# Designing a minibinder against a Burkholderiales DUF4189 protein

The surface our binder covers is a stretch of strands and neighbouring loops on a DUF4189 domain-containing protein from Burkholderiales, where aromatic side chains lie among charged ones. Every structure and outcome here is a prediction from computer-built interfaces, not a measurement.

Target sequence: MNKALRARISVALALSAAASAFAADEPWAVAGQQGLVRLVIVPAALEKDTEAYARQVARLCEPERTCFLNFYTNSTGAPLAVPLPDAISNEATATFRRSTKNGAERFMWSCRMKLQEPCF

Starting binder, 69 residues: GEDEEIARRVERRAERLYRRLRRRADNLSDDDLDLLESVAQQRPDFRRRGRAFPREFLEFIEFVERALQ

Backbone model:
Amino acid sequence: MNKALRARISVALALSAAASAFAADEPWAVAGQQGLVRLVIVPAALEKDTEAYARQVARLCEPERTCFLNFYTNSTGAPLAVPLPDAISNEATATFRRSTKNGAERFMWSCRMKLQEPCF
Amino acid sequence: GEDEEIARRVERRAERLYRRLRRRADNLSDDDLDLLESVAQQRPDFRRRGRAFPREFLEFIEFVERALQ
Repeated sequence: MNKALRARISVALALSAAASAFAADEPWAVAGQQGLVRLVIVPAALEKDTEAYARQVARLCEPERTCFLNFYTNSTGAPLAVPLPDAISNEATATFRRSTKNGAERFMWSCRMKLQEPCF
Repeated sequence: GEDEEIARRVERRAERLYRRLRRRADNLSDDDLDLLESVAQQRPDFRRRGRAFPREFLEFIEFVERALQ
């Protein structure tokens, strides 16, 4: 009876998939804050990836709490400071707003991104 | 031109918002105080730059105004 069945291969493949999923959740840098508004730097490769923004919003904002995020790329490599240098502040990509006062919540693209309307 | 008009319009909106929040100071929640601080910090930066106001801060002022209604 030649039953040499091994389950080792299935376990190894599952571990590889888990590692890939974990690496996709890298936090985006927060350059600082102006009042409640946090200033978030977006990796250039992800600047139009709506799902990536949604994951960072979920990481940065607690549910049912006021949360204001401004998103920017930093294509020139300018230093992160508050107030943002003009080189960064000219590269706004999106905003996220949530207010507990009336339950309003909004994600909006900069019109510069040419992705959808309404935009700013 | 257009940038100067946008800057004046945003400055007037920010000033109106600030005055409205100030009138409600005795009844402000912690969230309202945080909104007031955010508005106050944006006003001097406006005047200092002498350039087109960043559109994301105009969008923020609009959102705050609606949230306070």

Each round mutates the running best. Residues belong to the binder unless called the target's.

## Round 1: D31->R + Q41->F + R55->L

Q: What follows from D31->R + Q41->F + R55->L, across helices 2 and 3?

A: Predicted affinity falls steeply, and no reliable pose emerges. D31 had hydrogen-bonded to target T100, Q41 to the backbone of target G35, and R55 lay against target F120. Any of these changes could be responsible.

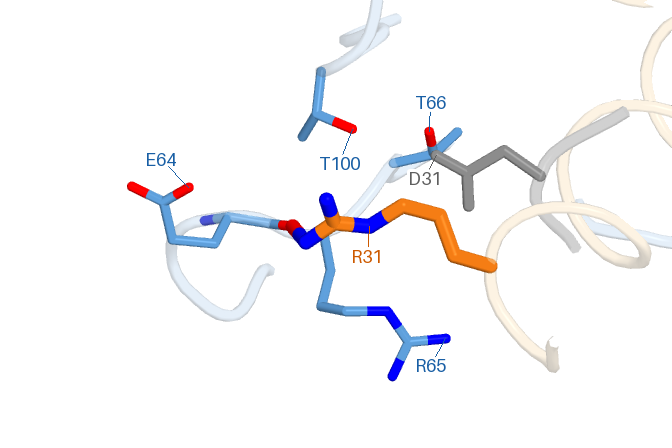
D31->R near target T66 and T100, with the old side chain gray, the new one orange and target residues blue. Here and below, any dashes link polar atoms that lie close in one sampled model; a bond that most other predictions lack is treated as absent in the text.

## Round 2: R55->L + E59->D + F63->Q

Q: How does helix 3 take R55->L + E59->D + F63->Q?

A: The set is predicted to be strongly deleterious, leaving the pose uncertain. E59 formed salt bridges with target R97 and R106, while F63 lay across target F68, R97 and nearby strand residues. Aspartate may fall short, and glutamine lacks the broad ring.

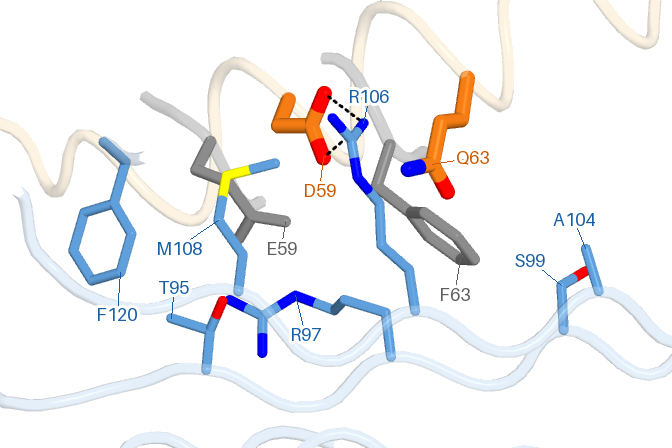
F63->Q and E59->D beside target T95, R97 and R106.

## Round 3: R49->L + R66->Q

Q: What if two arginines go, through R49->L + R66->Q?

A: Predicted affinity is far lower, with no dependable pose. R49 had no stable contact, and R66 sat near the like charge of target R106, so the contacts do not explain this.

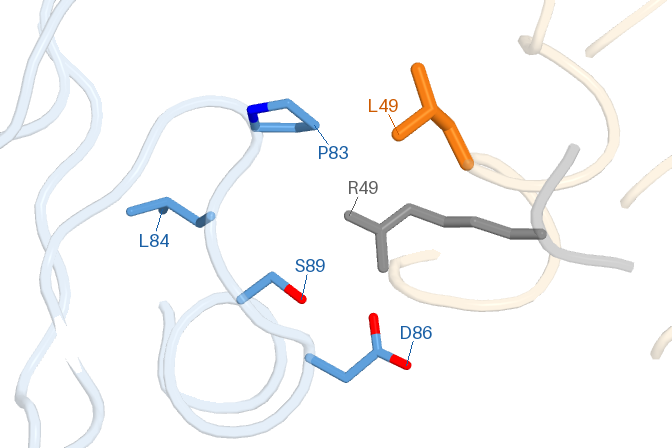
R49->L, laid onto the earlier pose, near target P83, L84, D86 and S89.

## Round 4: D32->N

Q: Does D32->N, in helix 2, matter?

A: It is predicted to be neutral and is not kept. The salt bridge to target K101 dwindles to a glancing contact, suggesting that it is dispensable here.

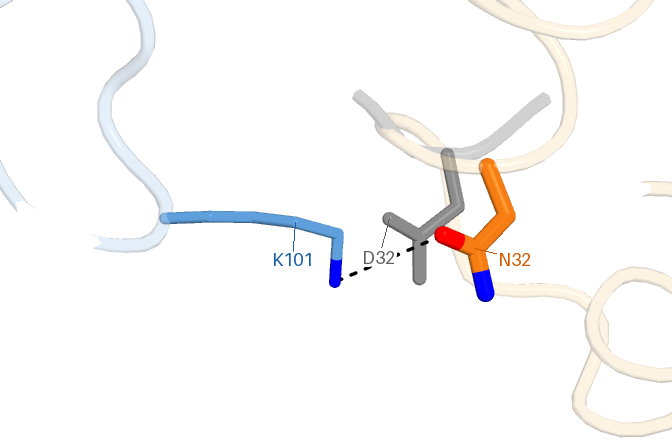
D32->N beside target K101.

## Round 5: N27->E

Q: What does N27->E do in helix 1?

A: Predicted affinity increases, giving a new running best. N27 had no stable contact, whereas E27 hydrogen-bonds through its backbone to target K101. D32 trades that lysine for target S99, and D31 shifts to target L36 and T66. An acid may suit the lysine's surroundings, though no new salt bridge appears.

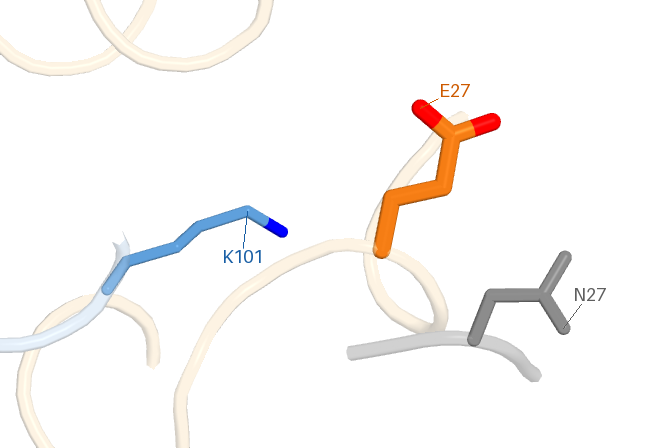
N27->E near target K101, with the old binder laid onto the new pose.

## Round 6: R49->L + R55->H

Q: How does R49->L + R55->H fare, in helices 2 and 3?

A: Predicted affinity drops sharply, and the binder cannot be reliably placed. R49 only grazed target P83, while R55 rested on target F120. Every R55 replacement so far has lost the pose, but so has every R49->L variant, and neither was tested alone.

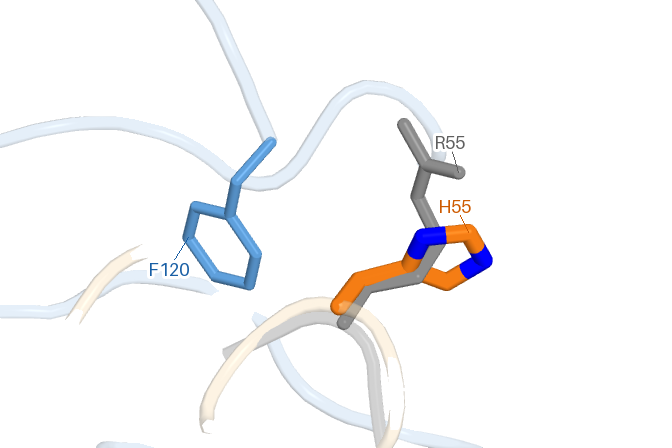
R55->H beside target F120.

## Round 7: D32->H + S38->L + E56->L

Q: What comes of D32->H + S38->L + E56->L, in helices 2 and 3?

A: Together they are predicted to be highly deleterious. H32 loses the hydrogen bond to target S99, and L38 exchanges one to the backbone of target G35 for packing on target Q34 and V37. L56 keeps target F120 but gives up target N70, Y72 and R97. The added grease apparently fails to repay these losses.

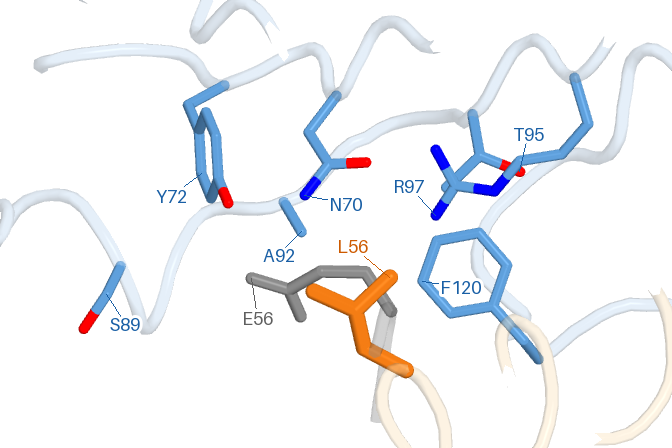
E56->L among target N70, Y72, R97 and F120.

## Round 8: L35->V + E56->M + L68->F

Q: And L35->V + E56->M + L68->F, on the same helices?

A: Predicted affinity is higher, and all three are carried forward. M56 loses glutamate's hydrogen bonds but, unlike leucine, still reaches target N70 and Y72, adding target T95. An unbranched chain may fit better there. V35 keeps target F68 while releasing target V37, the binder's new F68 meets target K101, and D32 regains its salt bridge. The credit cannot be divided.

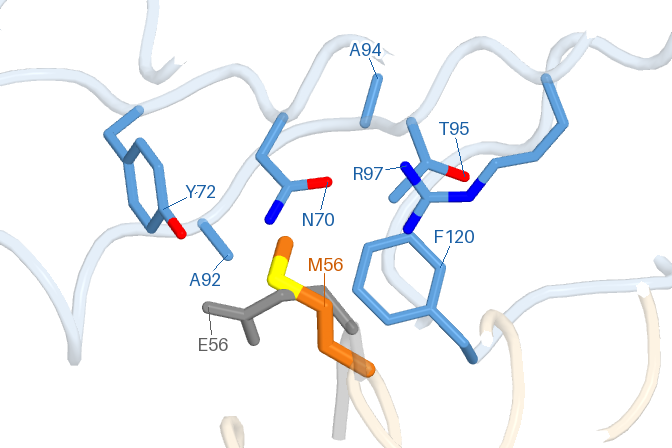
E56->M among target N70, Y72, T95 and F120.

## Round 9: Q42->N + R48->L + F63->L

Q: What happens when side chains shrink, with Q42->N + R48->L + F63->L?

A: Predicted affinity decreases. N42 still touches target V37, and L48 loses only faint contacts. Of the broad patch that F63 covered, however, L63 retains just target R97, and E59 lets go of target T95. Losing the ring is the likeliest cause.

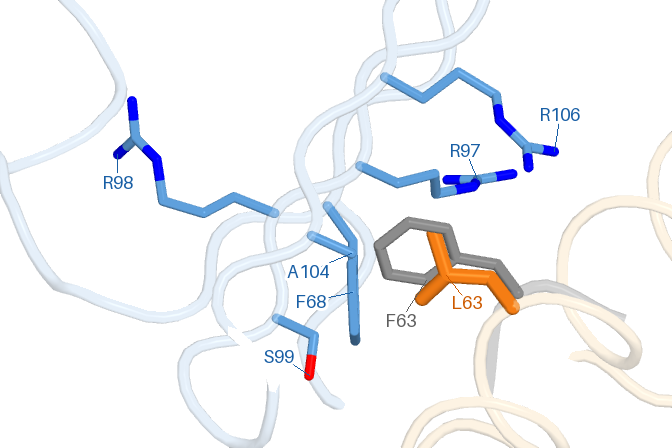
F63->L against target F68, R97, S99 and R106.

## Round 10: D32->S + R49->H

Q: Where does D32->S + R49->H, in helix 2, leave us?

A: The pair is predicted to be deleterious. S32 loses the salt bridge to target K101, and H49 no longer brushes the region around target D86. Both losses look modest, so the cause is unclear.

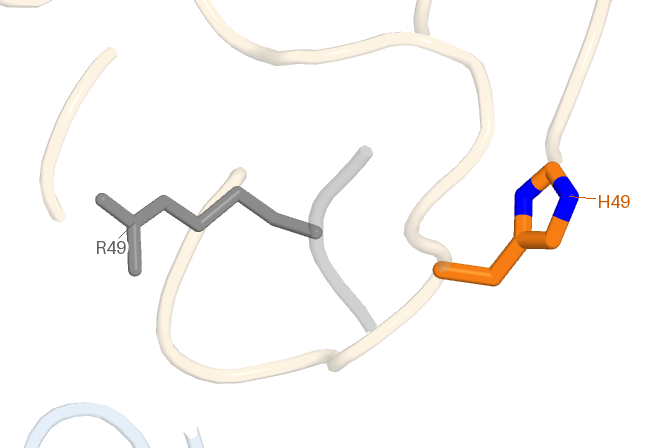
R49->H, with the old binder laid onto the new pose and no target residue near enough to draw.

## Round 11: D32->K

Q: What about reversing a charge with D32->K?

A: Predicted affinity is much lower. A salt bridge with target K101 becomes a meeting of positive charges. Since asparagine was tolerated earlier, repulsion probably matters more than the missing bridge.

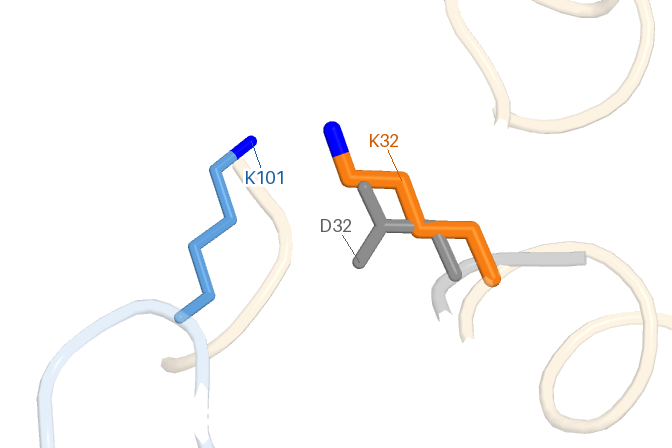
D32->K beside target K101.

## Round 12: F60->I

Q: What is the effect of F60->I in helix 3?

A: This mutation is predicted to be deleterious. Isoleucine still meets target F68 and R97, but target V37 loses contact with both this position and Q42. The larger, flat ring seems to fill the space better.

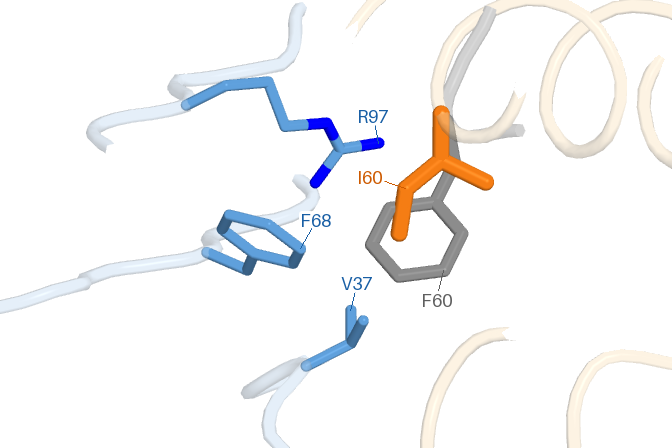
F60->I near target V37, F68 and R97.

## Round 13: D45->E + F63->Y

Q: How do the small additions of D45->E + F63->Y play out?

A: Predicted affinity plunges, and no trustworthy pose remains. D45, in helix 2, had no stable contact, whereas F63 was closely surrounded by target strands. Tyrosine's hydroxyl may find neither room nor a partner there.

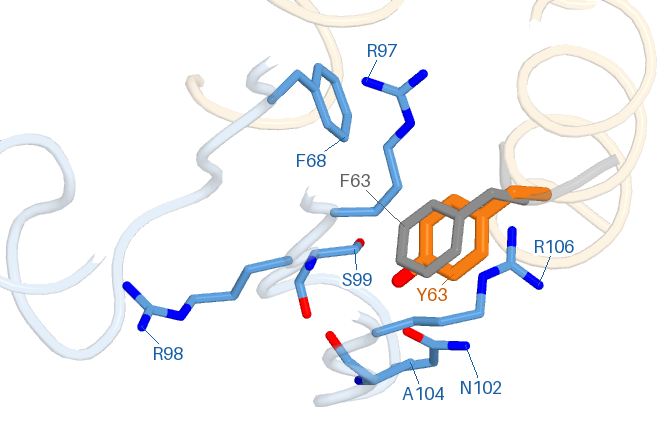
F63->Y, laid onto the earlier pose, among target F68, R97, S99, A104 and R106.

## Round 14: R49->M

Q: What does R49->M do by itself?

A: Predicted affinity is essentially unchanged, so the running best stands. Methionine drops the faint contacts with target P83, L84, D86 and S89. Position 49 thus appears not to need a positive charge in this design.

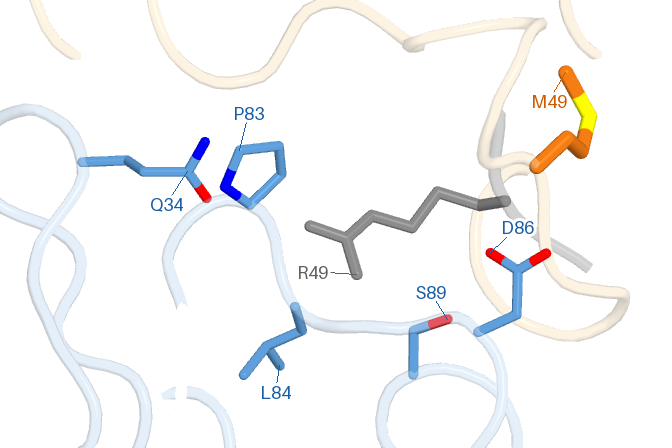
R49->M near target P83, L84, D86 and S89.

## Round 15: V35->I + D45->M + R49->E

Q: How does helix 2 respond to V35->I + D45->M + R49->E?

A: The combination is predicted to be severely deleterious. Yet I35 adds packing on target L36 and T66, and M45 reaches target Q34. E49 brings an acid toward target D86, which may repel it, and Q42 leaves target V37. More packing need not mean higher predicted affinity.

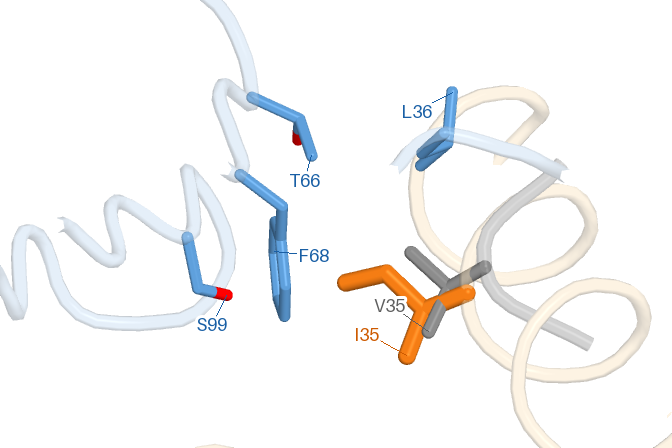
V35->I among target L36, T66 and F68.

## Round 16: S38->T + F53->N

Q: What results from S38->T + F53->N, in helix 2 and the following loop?

A: The pair is predicted to be beneficial and joins the running best. T38 preserves serine's hydrogen bond to the backbone of target L36 and adds packing on target G35. N53 replaces a ring that had no stable contact and skims target S89 and A92, while M56 gains target A92. Either mutation could be helping.

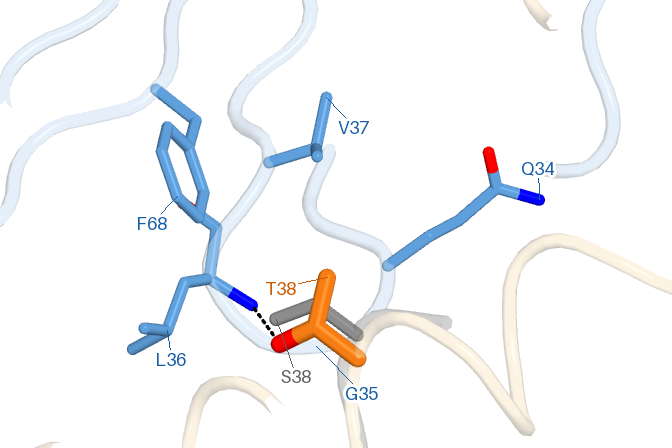
S38->T beside target G35, L36 and V37.

## Round 17: D3->L + P44->A + D45->E

Q: What do D3->L + P44->A + D45->E bring to helices 1 and 2?

A: Predicted affinity rises, and all three are kept. D45 had by now gained a hydrogen bond to target Q34; the longer E45 retains it and adds packing. Positions 3 and 44 make no stable contact before or after, though replacing proline may steady helix 2. Elsewhere, N53 hydrogen-bonds to target N90 and R55 to the backbone of target C119. That E45 is tolerated here points toward F63->Y as the trouble in round 13.

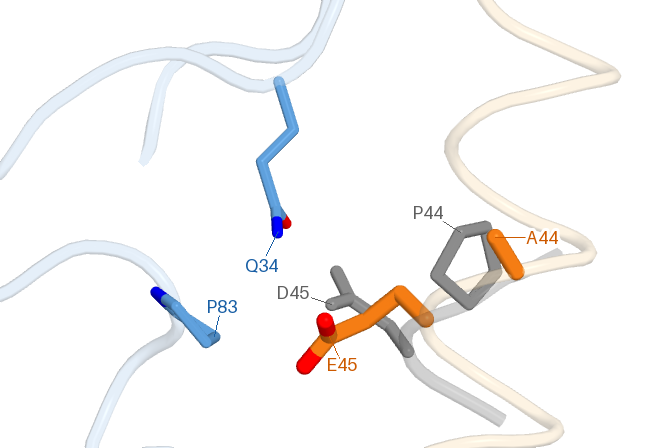
D45->E and P44->A near target Q34 and P83.

## The final design

Round 17 yields the overall best, with a confidently modelled interface and predicted affinity far above the start's. It carries D3->L + N27->E + L35->V + S38->T + P44->A + D45->E + F53->N + E56->M + L68->F.

Final sequence: GELEEIARRVERRAERLYRRLRRRADELSDDDLDVLETVAQQRAEFRRRGRANPRMFLEFIEFVERAFQ

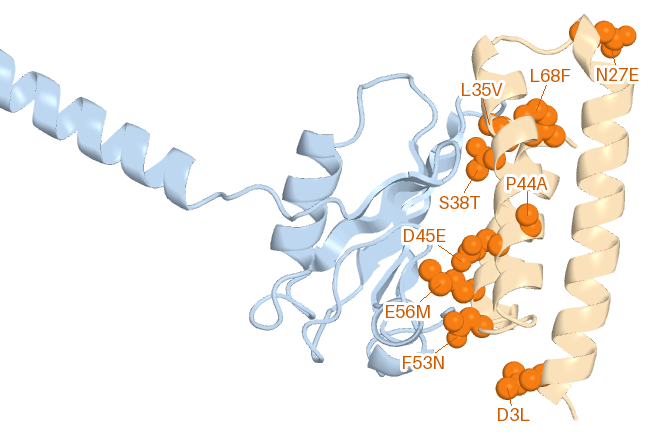
The whole final complex, with the target pale blue, the binder pale orange and side chains that differ from the start as orange spheres.

## What this target wants

The predictions favor a helix 3 with phenylalanine at 60 and 63, covering target F68 and R97. Around these sit glutamate at 59 for target R97 and R106, methionine at 56 for target Y72 and F120, and arginine at 55 against target F120. Of these positions, only 60 was tested alone.

Along helix 2, they favor compact valine at 35, a small hydroxyl-bearing residue at 38 for the target backbone, and glutamate at 45 for target Q34. Near target K101, they favor glutamate at 27 and aspartate at 32, where asparagine was also tolerated.

They disfavor lysine at 32 and isoleucine at 60 most clearly. On the weaker evidence of combined mutations, they also disfavor replacing F63 or R55, leucine at 38 or 56, and leucine or glutamate at 49.